The target was the GTP cyclohydrolase 1 type 2 homolog from Mycobacterium, possibly a single domain of it.

Target sequence: MSVRLADVIEVLDQAYPPRLAESWDSVGLVCGDPADVVDSVTVAVDATAAVVDEVPEGGLLLAHHPLLLRGVDTVAASTPKGALVHRLIRSGRSLFTAHTNADSASPGSPTRWRRRWV

Starting nanobody, numbered sequentially along the chain: QVQLQESGGGLVAAGGSLRLSCAASGNTSLILMMGWYRQAPGKERELVASILVTGSTDYADSVKGRFTISRDNAKNTVYLAMASLKPEDTAVYYCAARLIPIYLAGNKPNEEPVYWGQGTQVTVSS

In silico complex, binder last:
Amino acid sequence: MSVRLADVIEVLDQAYPPRLAESWDSVGLVCGDPADVVDSVTVAVDATAAVVDEVPEGGLLLAHHPLLLRGVDTVAASTPKGALVHRLIRSGRSLFTAHTNADSASPGSPTRWRRRWV
Amino acid sequence: QVQLQESGGGLVAAGGSLRLSCAASGNTSLILMMGWYRQAPGKERELVASILVTGSTDYADSVKGRFTISRDNAKNTVYLAMASLKPEDTAVYYCAARLIPIYLAGNKPNEEPVYWGQGTQVTVSS
Repeated sequence: MSVRLADVIEVLDQAYPPRLAESWDSVGLVCGDPADVVDSVTVAVDATAAVVDEVPEGGLLLAHHPLLLRGVDTVAASTPKGALVHRLIRSGRSLFTAHTNADSASPGSPTRWRRRWV
Repeated sequence: QVQLQESGGGLVAAGGSLRLSCAASGNTSLILMMGWYRQAPGKERELVASILVTGSTDYADSVKGRFTISRDNAKNTVYLAMASLKPEDTAVYYCAARLIPIYLAGNKPNEEPVYWGQGTQVTVSS
């Protein structure tokens, strides 16, 4: 039986209800197709290029801080954030953010974020 | 670090019913699937029924229409309602929980994705 990204999202939404996010925040699925199979979850504070490279292909990156909080005019690979988005999509990786909703659901510092998952 | 506690097994006459329970405790946040397997003496362990966090279910052909798996999310508990039991259903029934592998960025993973209960005996007399 295969696990879909949609299945993992449902678990994450139950743990970190989107309704708990601050009004200015950007939480939830950033990129990825909910119908795709997901083989692993990698947990990080930030979705940096180095962190993205650590995610196994077909894996979900669960990040505390939003990559695209203020939005973007372009995702062209010539831009830093566009390059990350292209890298994620081309390798079948996905990105999900649990930010102020996660702080509200389980109060603590960003450094405690990673420990919640071990 | 998920612990599974089974209950509800026992001896029952053919045609009878039983209800198995499996309560999950520990780090249950990423249990994506729970299910029941069974193993008769001298046979391989086989899937009986499974349920995803979404509520989607799957059954072995040999139990379709007789067994029903269900979940109580508030209690992290799954149930197997077994009806119209046959002597061929006699086995040790194991609860299992499957988690997706979790990695921490900068660290190497060291967790197994599947956890098992100790099993509960179901015996169906003719």

All structures and binding effects were computed, and none was measured.

## Trial 1: Pro101 to Lys

The sequence containing Pro101 to Lys, in CDR3, was predicted to bind the target with essentially unchanged tightness. Neither version settled into a reliable pose, so the flexible, charged side chain could not be tied to any contact. The starting design remained the incumbent.

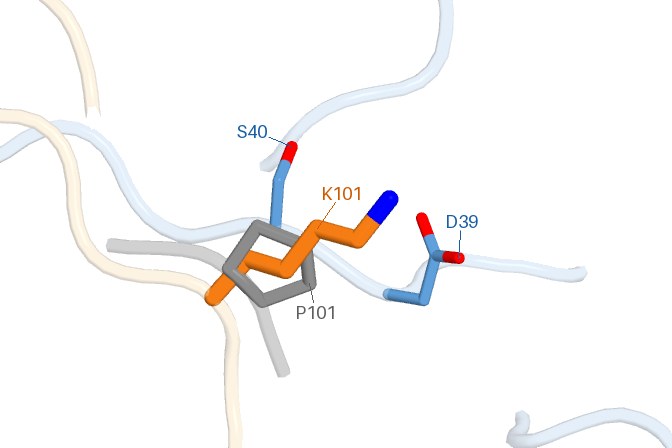
Binder Pro101 to Lys near target Asp39 and Ser40, with the old side chain in gray, the new one in orange and target residues in blue. In every panel, a dashed line is a polar contact in that particular model; only those that persist from model to model count as bonds in the text.

## Trial 2: Asn27 to Leu

Asn27 to Leu, in CDR1, presumably left the binder on par with the incumbent. The placement on the target was uncertain with either the polar amide or the hydrophobic side chain, and the substitution was dropped.

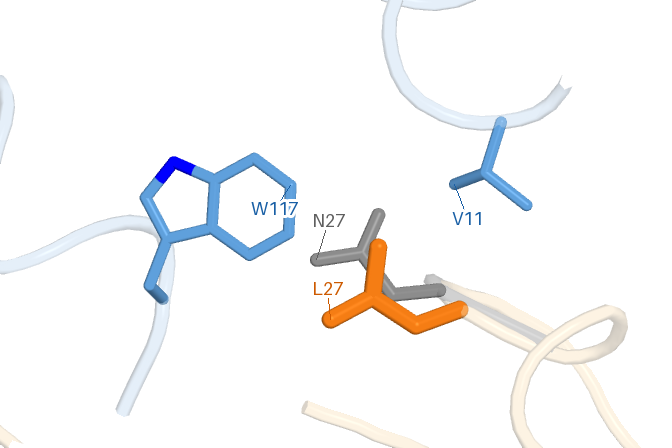
Binder Asn27 to Leu near target Val11 and Trp117, with the old binder laid onto the new pose.

## Trial 3: Leu32 to Ser

The Leu32 to Ser variant, also in CDR1, was predicted to bind about as well as the incumbent. Leu32 had no dependable placement, and the small, polar serine found no lasting partner on the target. Leucine was retained.

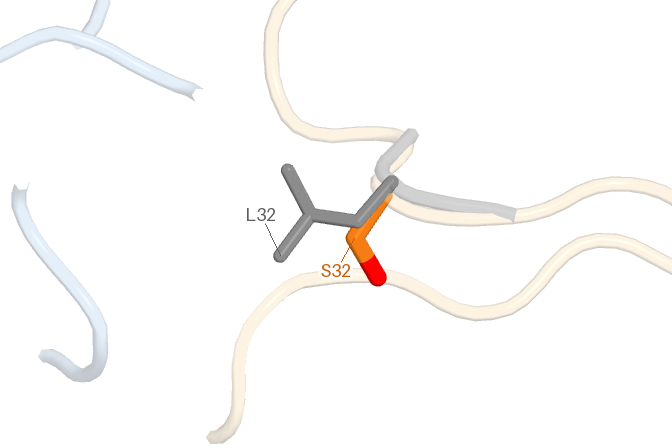
Binder Leu32 to Ser, with the old binder laid onto the new pose and no target residue close enough to draw.

## Trial 4: Tyr103 to Lys

As a result of Tyr103 to Lys, in CDR3, predicted affinity increased. Where the tyrosine version had lacked a defined pose, Lys103 formed backbone-to-backbone hydrogen bonds with Val41 and Val43 of a target strand and lay against Thr42. It also made a salt bridge with the target's helical Glu54 and a hydrogen bond to that residue's backbone.

Lysine's long, positively charged side chain may have helped position CDR3 along the strand by reaching a carboxylate that tyrosine could not pair with ionically. This variant became the incumbent.

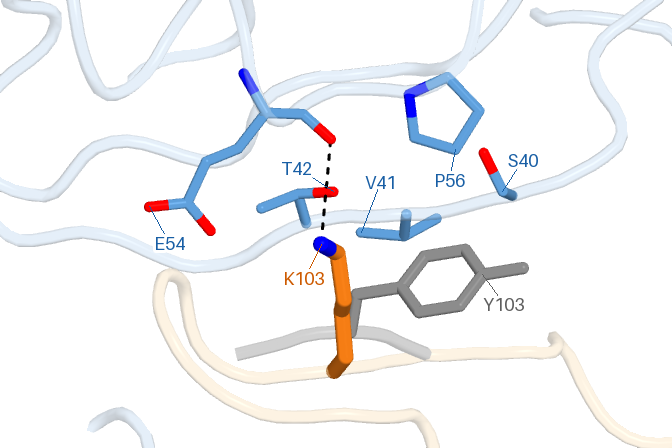
Binder Tyr103 to Lys with target Ser40, Val41, Thr42, Glu54 and Pro56.

## Trial 5: Asp58 to Glu and Gly106 to Asn

Carrying Asp58 to Glu in CDR2 and Gly106 to Asn in CDR3, the binder was expected to bind much like the incumbent. Glu58 preserved the contact with target Met1 and added a hydrogen bond to its backbone. Asn106 kept glycine's backbone hydrogen bond to target Glu54 and also leaned against that residue.

Elsewhere, binder Ile100 reached target Trp117, while Lys103 lost target Thr42. The added contacts brought no net predicted gain, and neither substitution was kept.

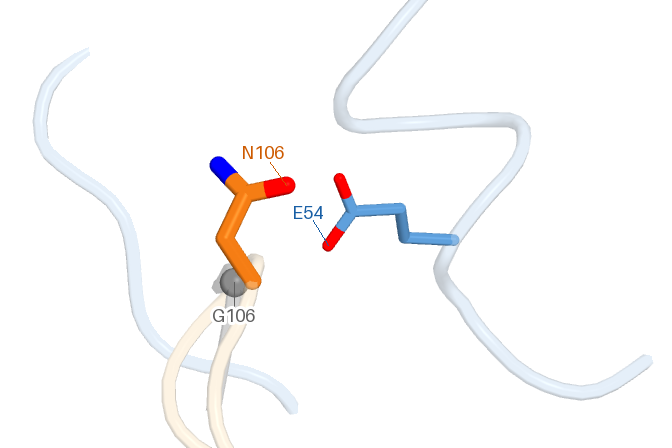
Binder Gly106 to Asn beside target Glu54.

## Trial 6: Val53 to Trp

The sequence containing Val53 to Trp, in CDR2, was predicted to bind more loosely. Val53 had nestled against Asp7, Glu10 and Val11 on a target helix, whereas with tryptophan the model no longer placed the binder reliably. The indole was probably too bulky for a site that suited a compact side chain, and valine stayed.

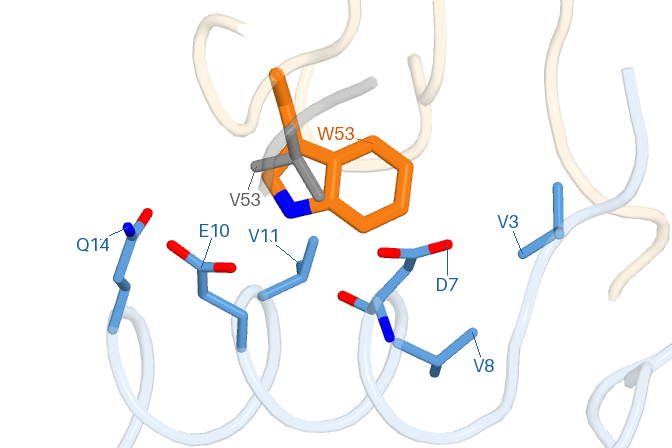
Binder Val53 to Trp among target Val3, Asp7, Val8, Glu10, Val11 and Gln14.

## Trial 7: Leu32 to Val

Leu32 to Val presumably made the binder superior to the incumbent. Leucine had touched target Val3, Val8 and Val11. Valine kept Val3 and Val11 but exchanged Val8 for Asp7.

The shorter side chain may have let CDR1 sit more comfortably against the helix while still covering its hydrophobic surface. Serine, smaller still but polar, had made no such contacts, although it was tried before the pose was established. Val32 was carried forward.

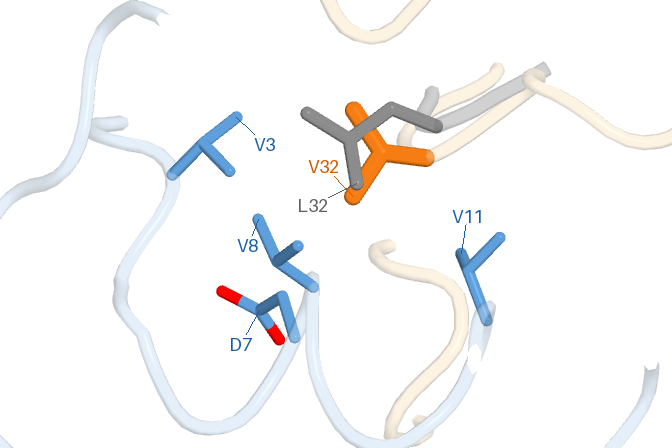
Binder Leu32 to Val with target Val3, Asp7, Val8 and Val11.

## Trial 8: Asp58 to Pro

The Asp58 to Pro variant was predicted to bind the target less well than the incumbent. Aspartate had rested against target Met1, but proline made no persistent contact. Binder Leu52 also lost Met1, and Val32 lost target Asp7 and Val11.

Because glutamate had been tolerated here as part of a pair, these wider losses suggested that proline's constrained backbone disturbed CDR2 and its surroundings. The substitution was discarded.

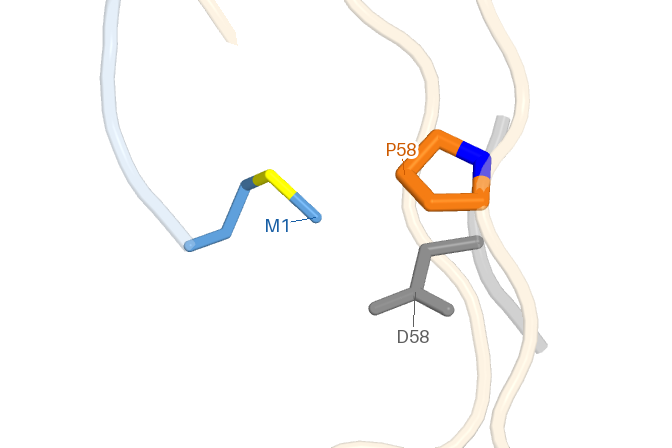
Binder Asp58 to Pro near target Met1.

## Trial 9: Ser50 to Tyr

As a result of Ser50 to Tyr, in CDR2, computed affinity decreased. Serine had only grazed target Met1. Tyrosine made fuller contact with it, but binder Asp58 lost its own hold on the same methionine. The ring may have displaced a useful neighbour, so Ser50 was retained.

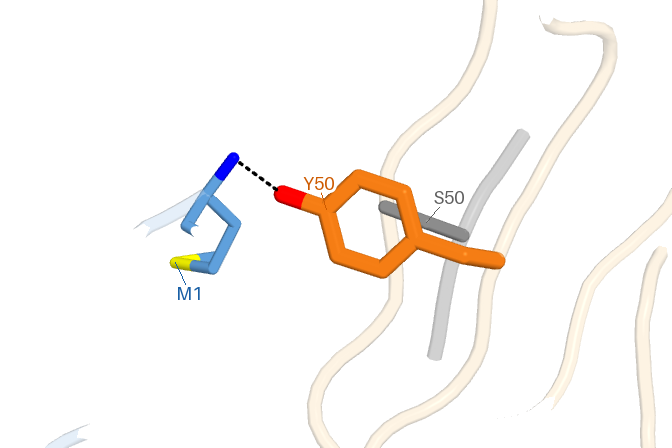
Binder Ser50 to Tyr beside target Met1.

## Trial 10: Ser50 to Trp and Pro101 to Tyr

Carrying Ser50 to Trp and Pro101 to Tyr, the binder was predicted to bind worse than the incumbent. Trp50 pressed against target Met1, which serine had merely brushed. Tyr101 preserved proline's contact with target Ser40 and its backbone hydrogen bond with Val41, while binder Leu104 lost target Arg114.

The result was consistent with aromatic bulk being unwelcome at position 50, but the two substitutions could not be separated. Both were dropped.

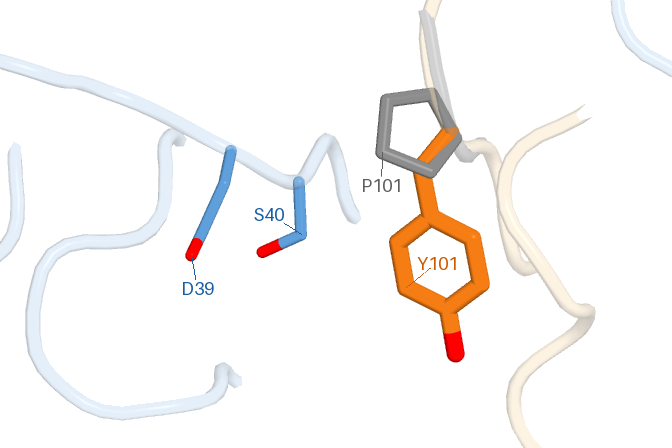
Binder Pro101 to Tyr near target Asp39 and Ser40.

## Trial 11: Arg98 to Lys and Gly106 to Lys

The sequence containing Arg98 to Lys and Gly106 to Lys, both in CDR3, bound more tightly in the prediction. Arginine had skimmed target Met1, Ser2 and Val3, whereas Lys98 settled against Val3. Lys106 gave up glycine's backbone hydrogen bond to target Glu54 and found no stable partner. Binder Ile100 gained target Trp117, while Met33 lost target Met1 and Lys103 lost target Thr42.

The slimmer lysine at position 98 may have fitted better beside Val3, though neither substitution was tested alone. Both entered the incumbent.

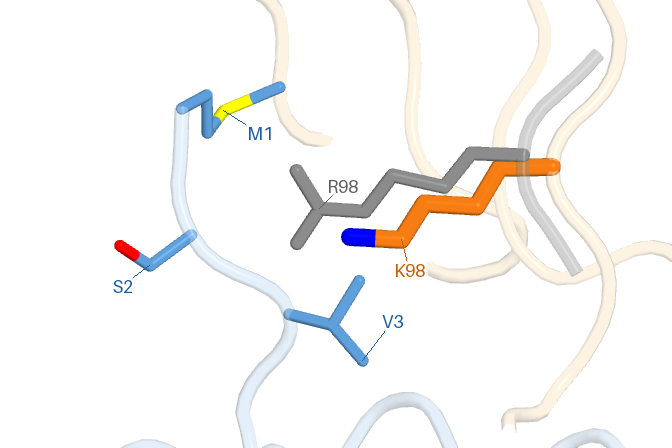
Binder Arg98 to Lys with target Met1, Ser2 and Val3.

## Trial 12: Leu104 to Pro

In terms of binding the target, Leu104 to Pro, in CDR3, presumably made the binder superior to the incumbent. Leucine had lain against target Val43 and Val118, while proline only just reached Val118. Binder Lys103 also lost its backbone hydrogen bond with target Val43.

These losses did not explain the outcome. Proline may have stiffened the loop in a favorable shape, but that remained conjecture. Pro104 was carried forward.

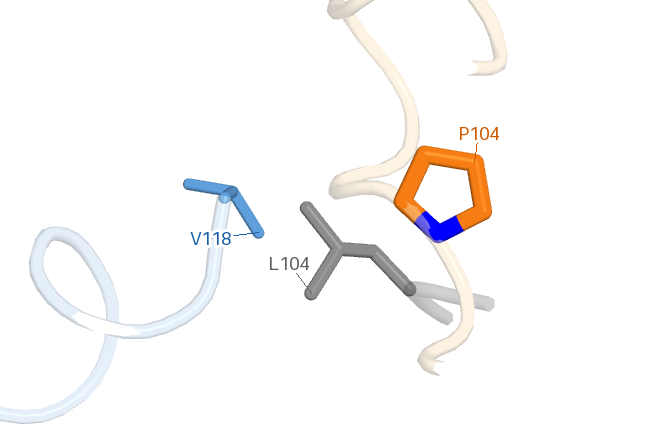
Binder Leu104 to Pro near target Val118, with the old binder laid onto the new pose.

## Trial 13: Ile102 to Val and Pro109 to Phe

The variant combining Ile102 to Val and Pro109 to Phe, both in CDR3, was expected to bind more weakly than the incumbent. Val102 kept isoleucine's contacts with target Val41 and Trp117. Phe109 spread over target Ser40, Val41 and Pro56, where proline had made no consistent contact.

Binder Ile100 gained target Val41, and Lys103 and Ala105 formed backbone hydrogen bonds with target Val43. However, binder Pro101 lost target Ser40, and Lys103 lost target Pro56. The phenyl ring may have competed with these residues, or the smaller valine may have filled its site less well. The pair was rejected.

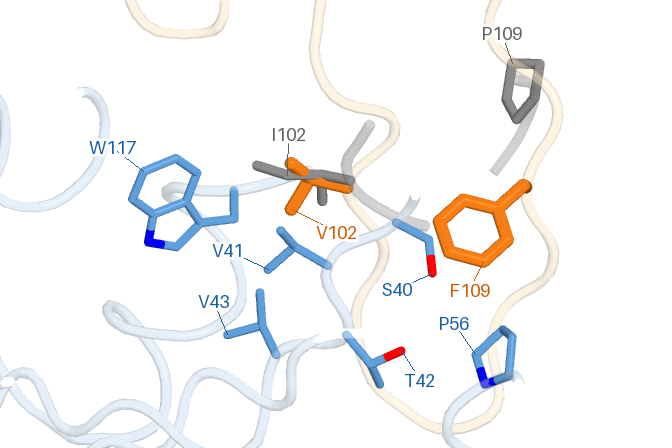
Binder Ile102 to Val and Pro109 to Phe with target Ser40, Val41, Thr42, Val43, Pro56 and Trp117.

## Trial 14: Pro101 to Leu

As a result of Pro101 to Leu, modelled affinity decreased. Proline had fitted against target Asp39, Ser40 and Val41, with a backbone hydrogen bond to Val41. Leucine retained only a glancing contact with Val41.

Binder Ile100 again gained target Val41, and Lys103 and Ala105 bonded to the target's Val43 backbone, but Val32 lost target Val11 and Lys103 lost target Pro56. Proline's compact ring seemed to suit this stretch once a pose existed, although tyrosine had shown that the hydrogen bond did not require it. Pro101 stayed.

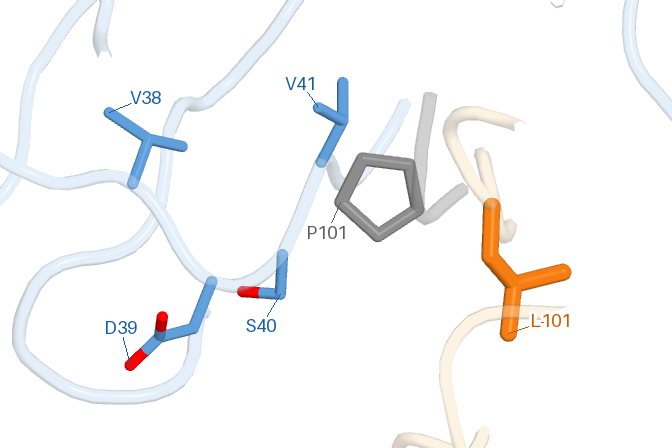
Binder Pro101 to Leu with target Val38, Asp39, Ser40 and Val41.

## Trial 15: Ile102 to Val and Glu112 to Lys

Carrying Ile102 to Val and Glu112 to Lys, both in CDR3, the binder was predicted to bind far worse than the incumbent. Val102 still touched target Val41 and Trp117, and neither residue at position 112 engaged the target consistently. Binder Ile100 once more gained target Val41, and Lys103 and Ala105 gained backbone hydrogen bonds with target Val43.

The contacts did not account for so large a drop. Both variants containing Val102 had fared worse in the predictions, but the charge reversal could also have altered the loop. Neither substitution was kept.

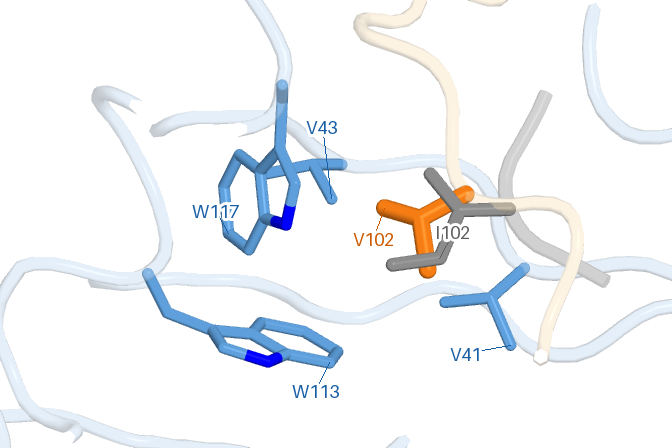
Binder Ile102 to Val with target Val41, Val43, Trp113 and Trp117.

## The final design

The best design came from trial 12 and carried Leu32 to Val, Arg98 to Lys, Tyr103 to Lys, Leu104 to Pro and Gly106 to Lys. It was predicted to bind far better than the start, with a confidently modelled interface.

Final sequence: QVQLQESGGGLVAAGGSLRLSCAASGNTSLIVMMGWYRQAPGKERELVASILVTGSTDYADSVKGRFTISRDNAKNTVYLAMASLKPEDTAVYYCAAKLIPIKPAKNKPNEEPVYWGQGTQVTVSS

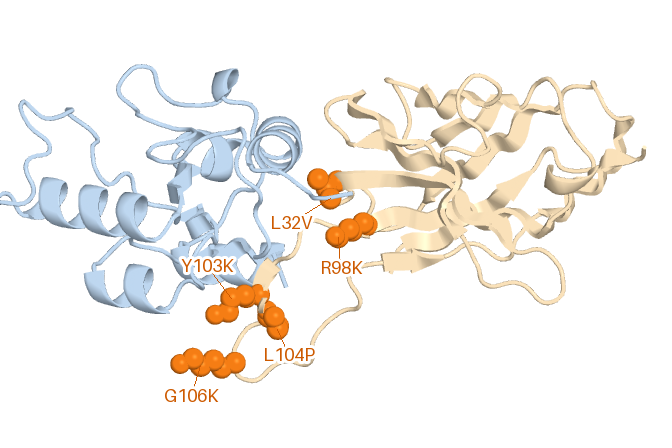
The final complex, with the target in pale blue, the binder in pale orange and the side chains that differ from the start as orange spheres.

The predictions favored compact hydrophobic residues against the target's N-terminal loop and helix. Binder Val32 covered Val3, Asp7 and Val11, while binder Val53 met Asp7, Glu10 and Val11 and Thr54 supplied a hydrogen bond to Asp7. Binder Met33, Leu52 and Asp58 surrounded target Met1, and Lys98 lay against target Val3. Aliphatic side chains also suited target Trp117, which was contacted by binder Leu30, Ile100 and Ile102.

Along the target strand, the predictions favored binder Pro101 and Lys103, both hydrogen bonded to the Val41 backbone, followed by Pro104. In the final model Lys103 rested against target Pro56, and its earlier salt bridge was no longer evident.

The predictions argued against aromatic bulk at binder positions 50 and 53, proline at 58 and leucine at 101, and less certainly against Val102, Phe109 and Lys112, which were tried only in pairs. Extra backbone bonds to target Val43 repeatedly accompanied weaker predicted binding, so a close fit at the helix and around Val41 appeared to matter more than adding contacts.